# A notebook on an antibody Fv against the pilus assembly protein PilF

## Sequences and site

The target is PilF, a Tfp pilus assembly protein; the chain used here may be one domain of it. The binder is an antibody Fv, with heavy chain HC and light chain LC.

Target, PilF: MPKPGTEGSSVHRKLPKVKRVQTDDERVDEDLKVAKFYMRDDNLPGAYLRAQDAVKTQPDYSAAHYALAEIAQKMKKKDEAIAEFQTYLKLDPDGERAKEAHKALDQLK

Starting binder, HC then LC: VH: EVQLVESGGGLVKPGGSLKLSCAASGFTISDYFMSWVRQTPEKRLEWVAMIANDGDTTYYPDSVKGRFTISRDNAKNTLYLQMSSLRSEDTAMYYCARIGLPLNFDYWGQGTLVTVSA VL: DIQMTQSPASQSASLGESVTITCLASQTINNFLAWYQQKPGKSPQLLIYAADNLEDGVPSRFSGSGSGTKFSFKISSLQAEDFVSYYCQQSSSSSLTFGGGTKLEIK

Predicted starting complex, target first:
Amino acid sequence: MPKPGTEGSSVHRKLPKVKRVQTDDERVDEDLKVAKFYMRDDNLPGAYLRAQDAVKTQPDYSAAHYALAEIAQKMKKKDEAIAEFQTYLKLDPDGERAKEAHKALDQLK
Amino acid sequence: EVQLVESGGGLVKPGGSLKLSCAASGFTISDYFMSWVRQTPEKRLEWVAMIANDGDTTYYPDSVKGRFTISRDNAKNTLYLQMSSLRSEDTAMYYCARIGLPLNFDYWGQGTLVTVSA
Amino acid sequence: DIQMTQSPASQSASLGESVTITCLASQTINNFLAWYQQKPGKSPQLLIYAADNLEDGVPSRFSGSGSGTKFSFKISSLQAEDFVSYYCQQSSSSSLTFGGGTKLEIK
């Protein structure tokens, strides 16, 4: 029976990574983080795909709609951007981005 | 099961045009960005076009920009590549590909050969 | 465009050995890298996405690692069907680019 505590050599075996099915929350969090990285690099198709997946996965999550709206706006998809900002405000009228969403809608009209 | 079947390849002279088609089955292409990727005789892989799921936005590398046009008919589940002003360096096997979430190519067709030769 | 320098261009190995293929990006690409296998006469097939995630149905002897500019693809315990060609591809930029490929040959 090996004794734990041999110095300098940890007897703790590195456990294999457990591959588990992502929850919807985890998937959406990943989508939005990756979309943000893509936006920084001006990779609009990458950002748009991830934001679309986030909205599809959790259609009632206001932050996903805001992300898609911003990306659509930068892609010059005016009608989609308007619809997604409006959906954000419908879902979260006092949300952290509500002021920005109203400003964006004013500029898109 | 997911299938992508390309057609329309052939022999064409420099300066000529061809239109490639890709028939998709086993999934609805309107849910996906779609792409064309080519493989040269030297076995190099080159992305040549990408189109958003609604058809409104397209992307091209500089090597084909202005000469190639990607389009889609979502009602027919079909992707197209219109090639014009063809050059000898456009000789390749042309693959239709589906784009996955991290902008990778998760399904490929079997390809259609385009040969541009005098 | 982001250039992907893949090495080696060809590699000989024996059944049951392990091999490592590398891709170097001309600038950081975070973990936005995929690996493909291409059998002769067939189209490429996705093996690994986001640097280290195996596509469903891909045997566990395939693995990927790396981030930033240097990426590795490893095959452990080589099987006869593994002696084919492999390509990396970056998706950090919307101008998607591939490595030059590695042909793996049985010794």

Residues are numbered sequentially along each chain, so antibody positions may differ from the usual antibody schemes. Both the structures and the rankings below are computed by a prediction model, and no experiment has confirmed any of them.

The site is mostly helical. Target Val34, Phe37 and Tyr38 form a greasy, aromatic patch, and Pro45, Tyr48 and Leu49 form a second one close by. Charged residues surround them: Asp41, Arg50 and Asp53 on helices, and Lys19 and Lys77 in loops. Target Asn43 sits in a loop between the patches.

In the starting model, HC Phe33 in CDR-H1 lies against target Pro45, Tyr48 and Leu49. In CDR-H2, HC Asn53 hydrogen-bonds to Gln52, while HC Asp54 and Asp56 form salt bridges with Lys77. Asp54 also lies near target Glu80, a like charge. In CDR-H3, HC Leu101 covers Arg50 and Asp53, and HC Leu103 meets Gly46. On the light chain, LC Phe32 fills the patch at Val34, Phe37 and Tyr38, and the CDR-L3 backbone at LC Ser91 and Ser92 hydrogen-bonds to the target. This design is the first baseline.

## HC N53D / LC S92K

This variant ranks level with the baseline, which stays in place. HC Asp53 keeps the hydrogen bond to target Gln52 that Asn53 makes. LC Ser92 offers only its backbone hydrogen bond to target Asn43; Lys92 keeps that and adds a salt bridge with Asp41. The lysine's charge suits Asp41, yet the pair brings no predicted gain, and the contacts do not show why.

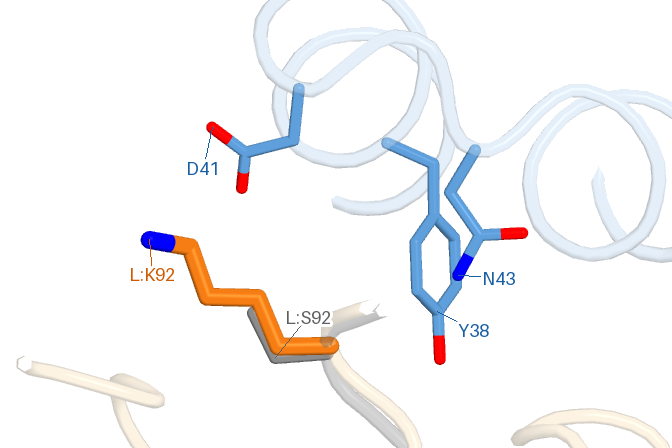
LC S92K beside target Tyr38, Asp41 and Asn43, with the old side chain in gray, the new one in orange and the target's residues in blue. These views use one predicted model apiece and draw its polar contacts as dashes; the discussion ignores those that don't recur across predictions.

## HC F33I

The variant ranks worse, and the baseline stands. HC Phe33 touches target Pro45, Tyr48 and Leu49, whereas Ile33 reaches only Leu49, and the binder settles into a different pose. Isoleucine is still hydrophobic but is smaller and has no aromatic ring, so it probably fills this patch less well.

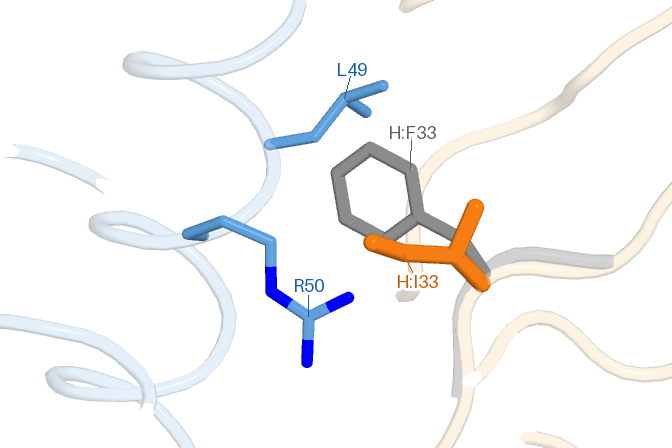
HC F33I near target Leu49 and Arg50, with the old binder laid onto the new pose.

## LC S91G

This replacement is a far poorer predicted binder, so the baseline is kept. LC Ser91 sits in CDR-L3 and uses its backbone to hydrogen-bond with target Tyr38 and Asn43. With Gly91 the model no longer settles on a reliable arrangement, so the new contacts cannot be read. Glycine makes a backbone more flexible, which may loosen a loop that has to present its backbone to the target.

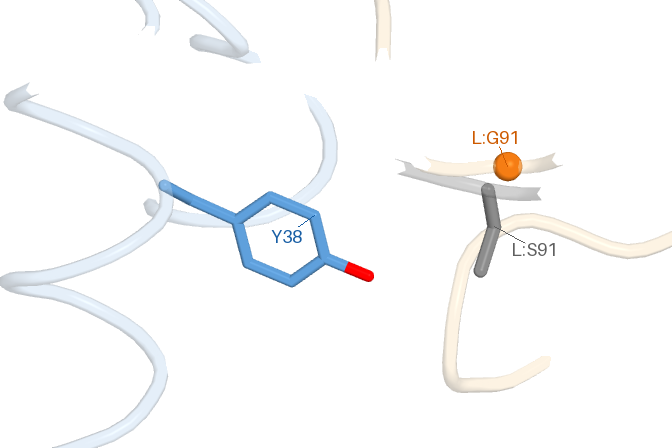
LC S91G beside target Tyr38.

## HC F33E / HC L101I

Together these replacements are predicted to diminish binding severely, and the baseline is unchanged. In the baseline, HC Phe33 lies on target Pro45, Tyr48 and Leu49, and HC Leu101 covers Arg50 and Asp53. The variant gives no trustworthy pose for either new residue. A charged glutamate is a poor match for the hydrophobic patch under position 33, which may be part of the reason, but the pair does not reveal how much L101I contributes.

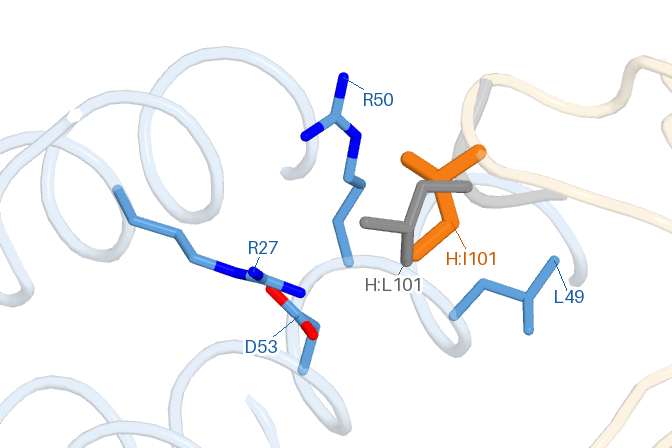
HC L101I near target Arg27, Leu49, Arg50 and Asp53, with the variant laid onto the earlier design's pose.

## HC N104V / LC S94D

The predicted effect is negative, and the baseline remains. HC position 104 has no steady target contact with either residue. LC Ser94 touches target Pro45; Asp94 touches Pro45 and Asn43, and the neighboring LC Ser93 gains a backbone hydrogen bond to Asn43. The contacts therefore grow while the ranking falls, and they do not explain the loss.

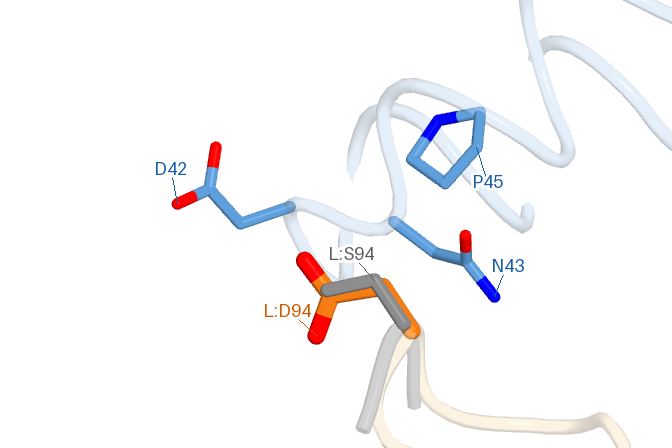
LC S94D near target Asp42, Asn43 and Pro45.

## HC N53Q

This variant ranks better and becomes the new baseline. HC Gln53 keeps the hydrogen bond to target Gln52 that Asn53 makes. Elsewhere, HC Leu103 now also touches Pro45, and HC Asp54 no longer lies close to the like-charged Glu80. Glutamine has the same amide group as asparagine on a longer side chain, so it can plausibly keep the polar contact while the surroundings settle more favorably.

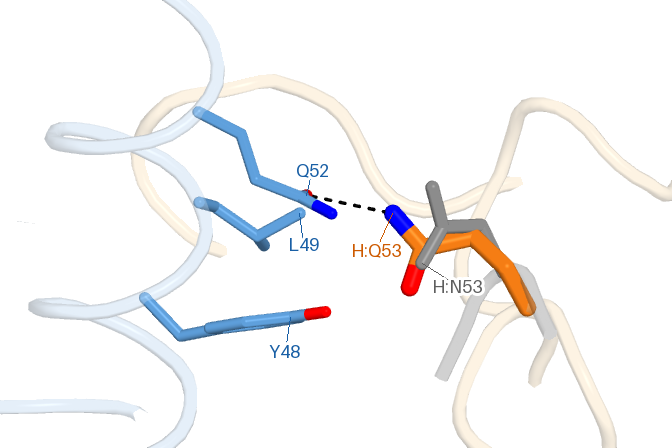
HC N53Q near target Tyr48, Leu49 and Gln52.

## LC D56L / LC S94R

Measured against the Gln53 design, this variant shows no real change, and the baseline is kept. LC position 56 in CDR-L2 has no steady target contact before or after. At position 94, serine touches target Pro45, and arginine touches Pro45 and Asn43. The longer side chain covers more of the target without a predicted benefit, perhaps because neither neighbor offers a charge for arginine to pair with.

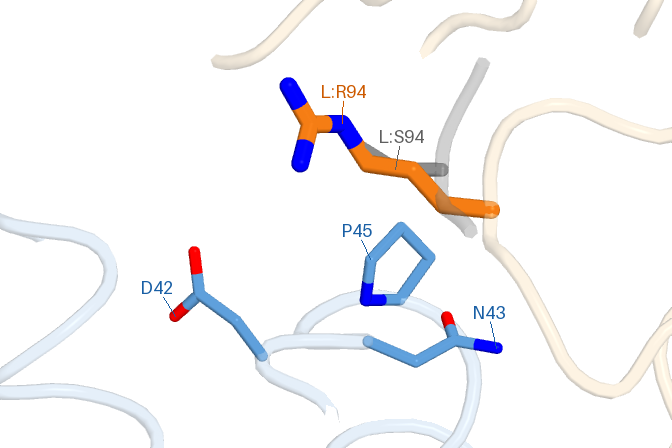
LC S94R near target Asp42, Asn43 and Pro45.

## HC Q53I / LC S94Q

The variant ranks far worse, and the Gln53 design stays as the baseline. HC Gln53 hydrogen-bonds to target Gln52, and LC Ser94 lies against Pro45. Neither replacement has a dependable modelled pose. Isoleucine cannot form the side-chain hydrogen bond that glutamine makes, a likely handicap here, though the two edits are not separated.

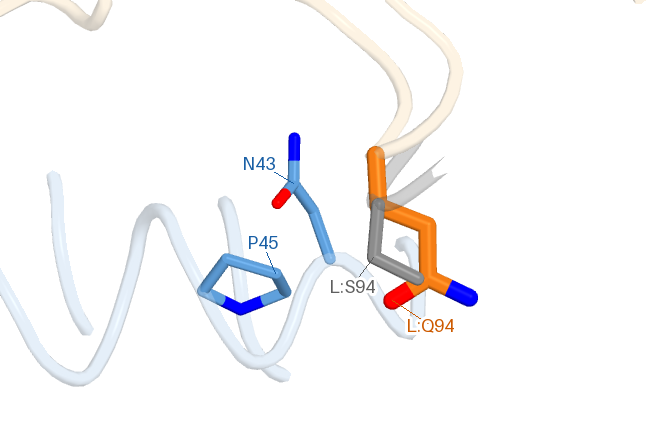
LC S94Q near target Asn43 and Pro45.

## HC Y59L

Swapping this CDR-H2 tyrosine for leucine leaves the ranking about where it is, so the baseline does not move. HC Tyr59 rests on target Pro45, and so does Leu59. Proline offers a nonpolar surface that either side chain can cover, which fits the even result.

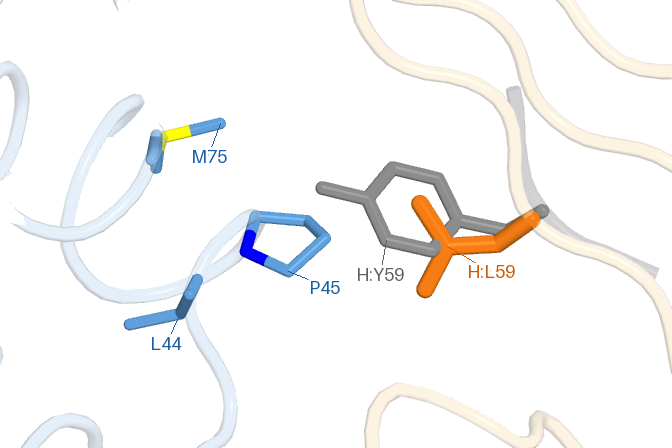
HC Y59L near target Leu44, Pro45 and Met75.

## HC T57N / LC S92K

The pair is predicted to boost binding and is carried forward as the new baseline. HC Thr57 has only marginal contact with target Lys77 in the preceding baseline. Asn57 hydrogen-bonds to Lys77 and to the backbone of Met75, and also lies against Met75. On the light chain, Ser92 hydrogen-bonds to Asp41, and Lys92 replaces that with a salt bridge while its backbone keeps hold of Asn43. Both changes add polar or charged contacts that suit their neighbors. The gain belongs to the pair, since neither edit is tested alone.

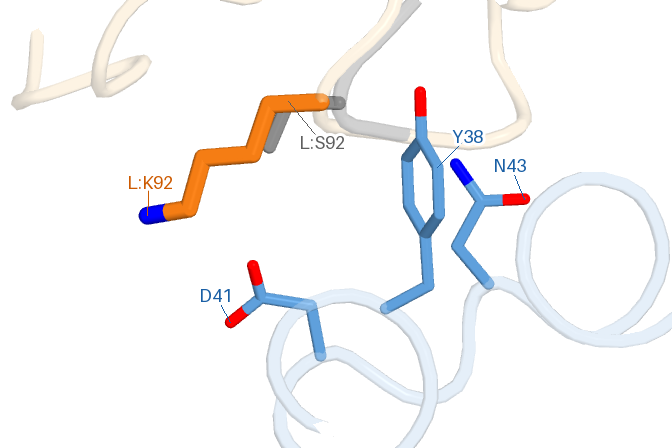
LC S92K near target Tyr38, Asp41 and Asn43.

## HC L103I

This variant is neither a better nor a poorer predicted binder, and the baseline stays. HC Leu103 touches target Tyr38, Pro45 and Gly46; Ile103 keeps Pro45 and Gly46 but trades Tyr38 for Leu49. Away from the edit, LC Asn53 picks up contact with Lys19, including a hydrogen bond, while LC Asp56 loses its salt bridge with the same lysine. Leucine and isoleucine are similar in size and equally nonpolar, in keeping with a level result.

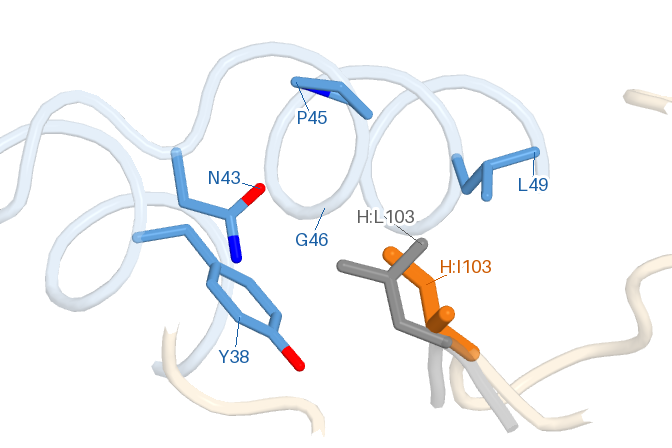
HC L103I near target Tyr38, Asn43, Pro45, Gly46 and Leu49.

## HC A52S / HC P102D

The predicted effect is positive, and this variant becomes the baseline. At HC position 52 in CDR-H2, serine has the same slight contact with target Lys77 as alanine. At position 102 in CDR-H3, Pro102 only grazes Tyr38 and Arg50, whereas Asp102 hydrogen-bonds to Tyr38 and forms a salt bridge with Arg50. The pose shifts, and LC Ser91 loses its backbone hydrogen bond to Tyr38. An acidic side chain suits Arg50, so the new charge pair may help, though A52S comes along with it and its share is unknown.

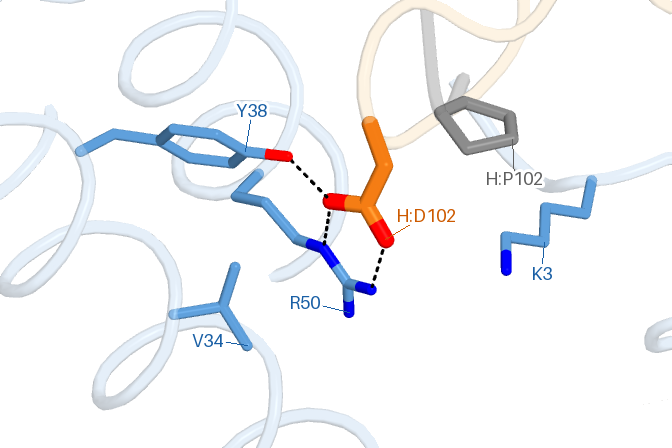
HC P102D near target Lys3, Val34, Tyr38 and Arg50.

## LC K92R / LC S94N

The result is a tie, and the baseline is retained. LC Arg92 keeps everything Lys92 has: the salt bridge with target Asp41 and the backbone hydrogen bond to Asn43. LC Asn94 still rests on Pro45, as Ser94 does. With a small shift in pose, LC Ser91 regains its backbone hydrogen bond to Tyr38 while HC Asp102 loses its own to that residue. Lysine and arginine are both positively charged, so either can plausibly serve opposite Asp41.

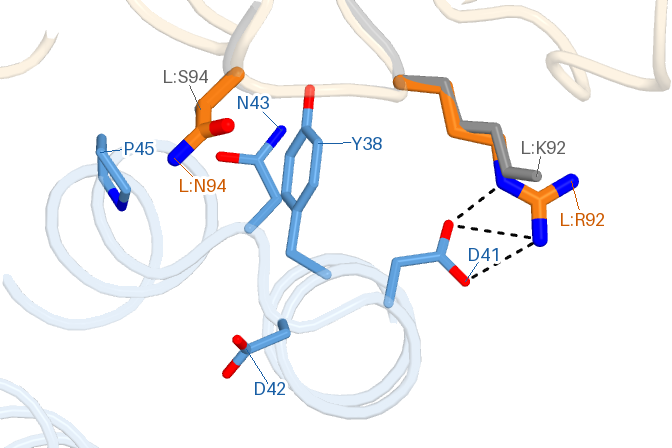
LC K92R and LC S94N near target Tyr38, Asp41, Asp42, Asn43 and Pro45.

## HC Y32H / HC G100A

Ranking is essentially unchanged, and the baseline holds. HC position 32 in CDR-H1 has no steady target contact as tyrosine or histidine. HC position 100 in CDR-H3 only brushes target Leu49, as glycine or alanine. The pose moves somewhat, but two positions with so little contact would be expected to have little influence.

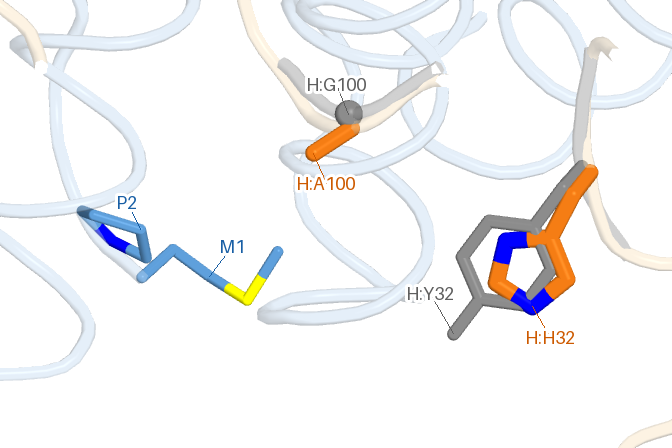
HC G100A and HC Y32H near target Met1 and Pro2.

## LC S91K

This replacement ranks on a par with the baseline, which is not replaced. LC Lys91 keeps the backbone hydrogen bond to target Asn43 that Ser91 makes, although the pose shifts. Because that contact comes from the backbone, a change of side chain can leave it intact, which may be why lysine is tolerated.

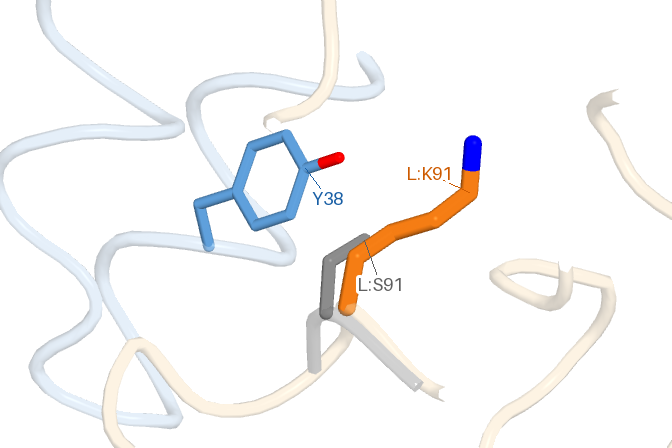
LC S91K beside target Tyr38.

## The overall best design

The best design is the variant that brings in HC A52S / P102D. It also carries HC N53Q, HC T57N and LC S92K, and it ranks far better than the starting binder.

Final binder, HC then LC: VH: EVQLVESGGGLVKPGGSLKLSCAASGFTISDYFMSWVRQTPEKRLEWVAMISQDGDNTYYPDSVKGRFTISRDNAKNTLYLQMSSLRSEDTAMYYCARIGLDLNFDYWGQGTLVTVSA VL: DIQMTQSPASQSASLGESVTITCLASQTINNFLAWYQQKPGKSPQLLIYAADNLEDGVPSRFSGSGSGTKFSFKISSLQAEDFVSYYCQQSKSSSLTFGGGTKLEIK

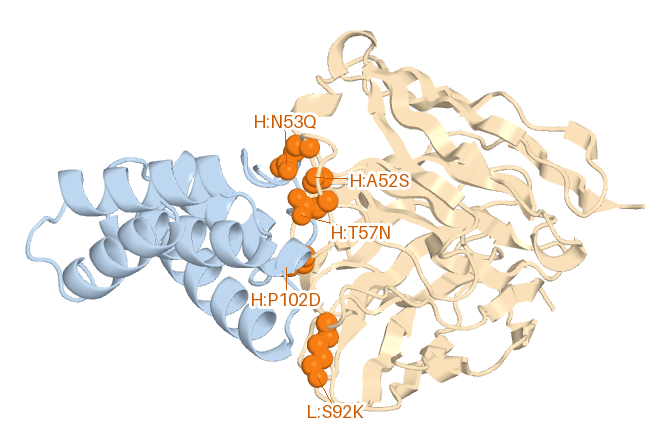
The whole final complex, with the target in pale blue, the binder in pale orange and the side chains that differ from the start as orange spheres.

## What this target wants from a binder

The predictions favor a large aromatic residue at HC position 33, against target Pro45, Tyr48 and Leu49. Isoleucine alone costs rank there, and glutamate fails badly in company with L101I. Around Pro45 the demands are looser: HC position 59 accepts tyrosine or leucine, and HC position 103 accepts leucine or isoleucine.

HC position 53 favors a polar side chain that can hydrogen-bond to target Gln52, with glutamine ahead of asparagine. Isoleucine is best avoided, with the caution that it is tried only alongside LC S94Q. Asparagine at HC 57, facing Met75 and Lys77, and aspartate at HC 102, facing Tyr38 and Arg50, both belong to improved pairs, so they are promising rather than proven individually.

On the light chain, a positive charge at position 92 suits target Asp41, and lysine or arginine can supply it. That contact is no guarantee of a gain, as the first pairing shows. Position 91 matters for its backbone: serine and lysine are both accepted, while glycine is predicted to be very damaging. At position 94, serine is a sound default, since no replacement there comes with a better ranking, and aspartate and glutamine both appear in pairs that lose ground.

The broader lesson is to match charge with opposite charge at the rim, keep the hydrophobic center filled, and not count on extra contacts alone to improve the predicted binding.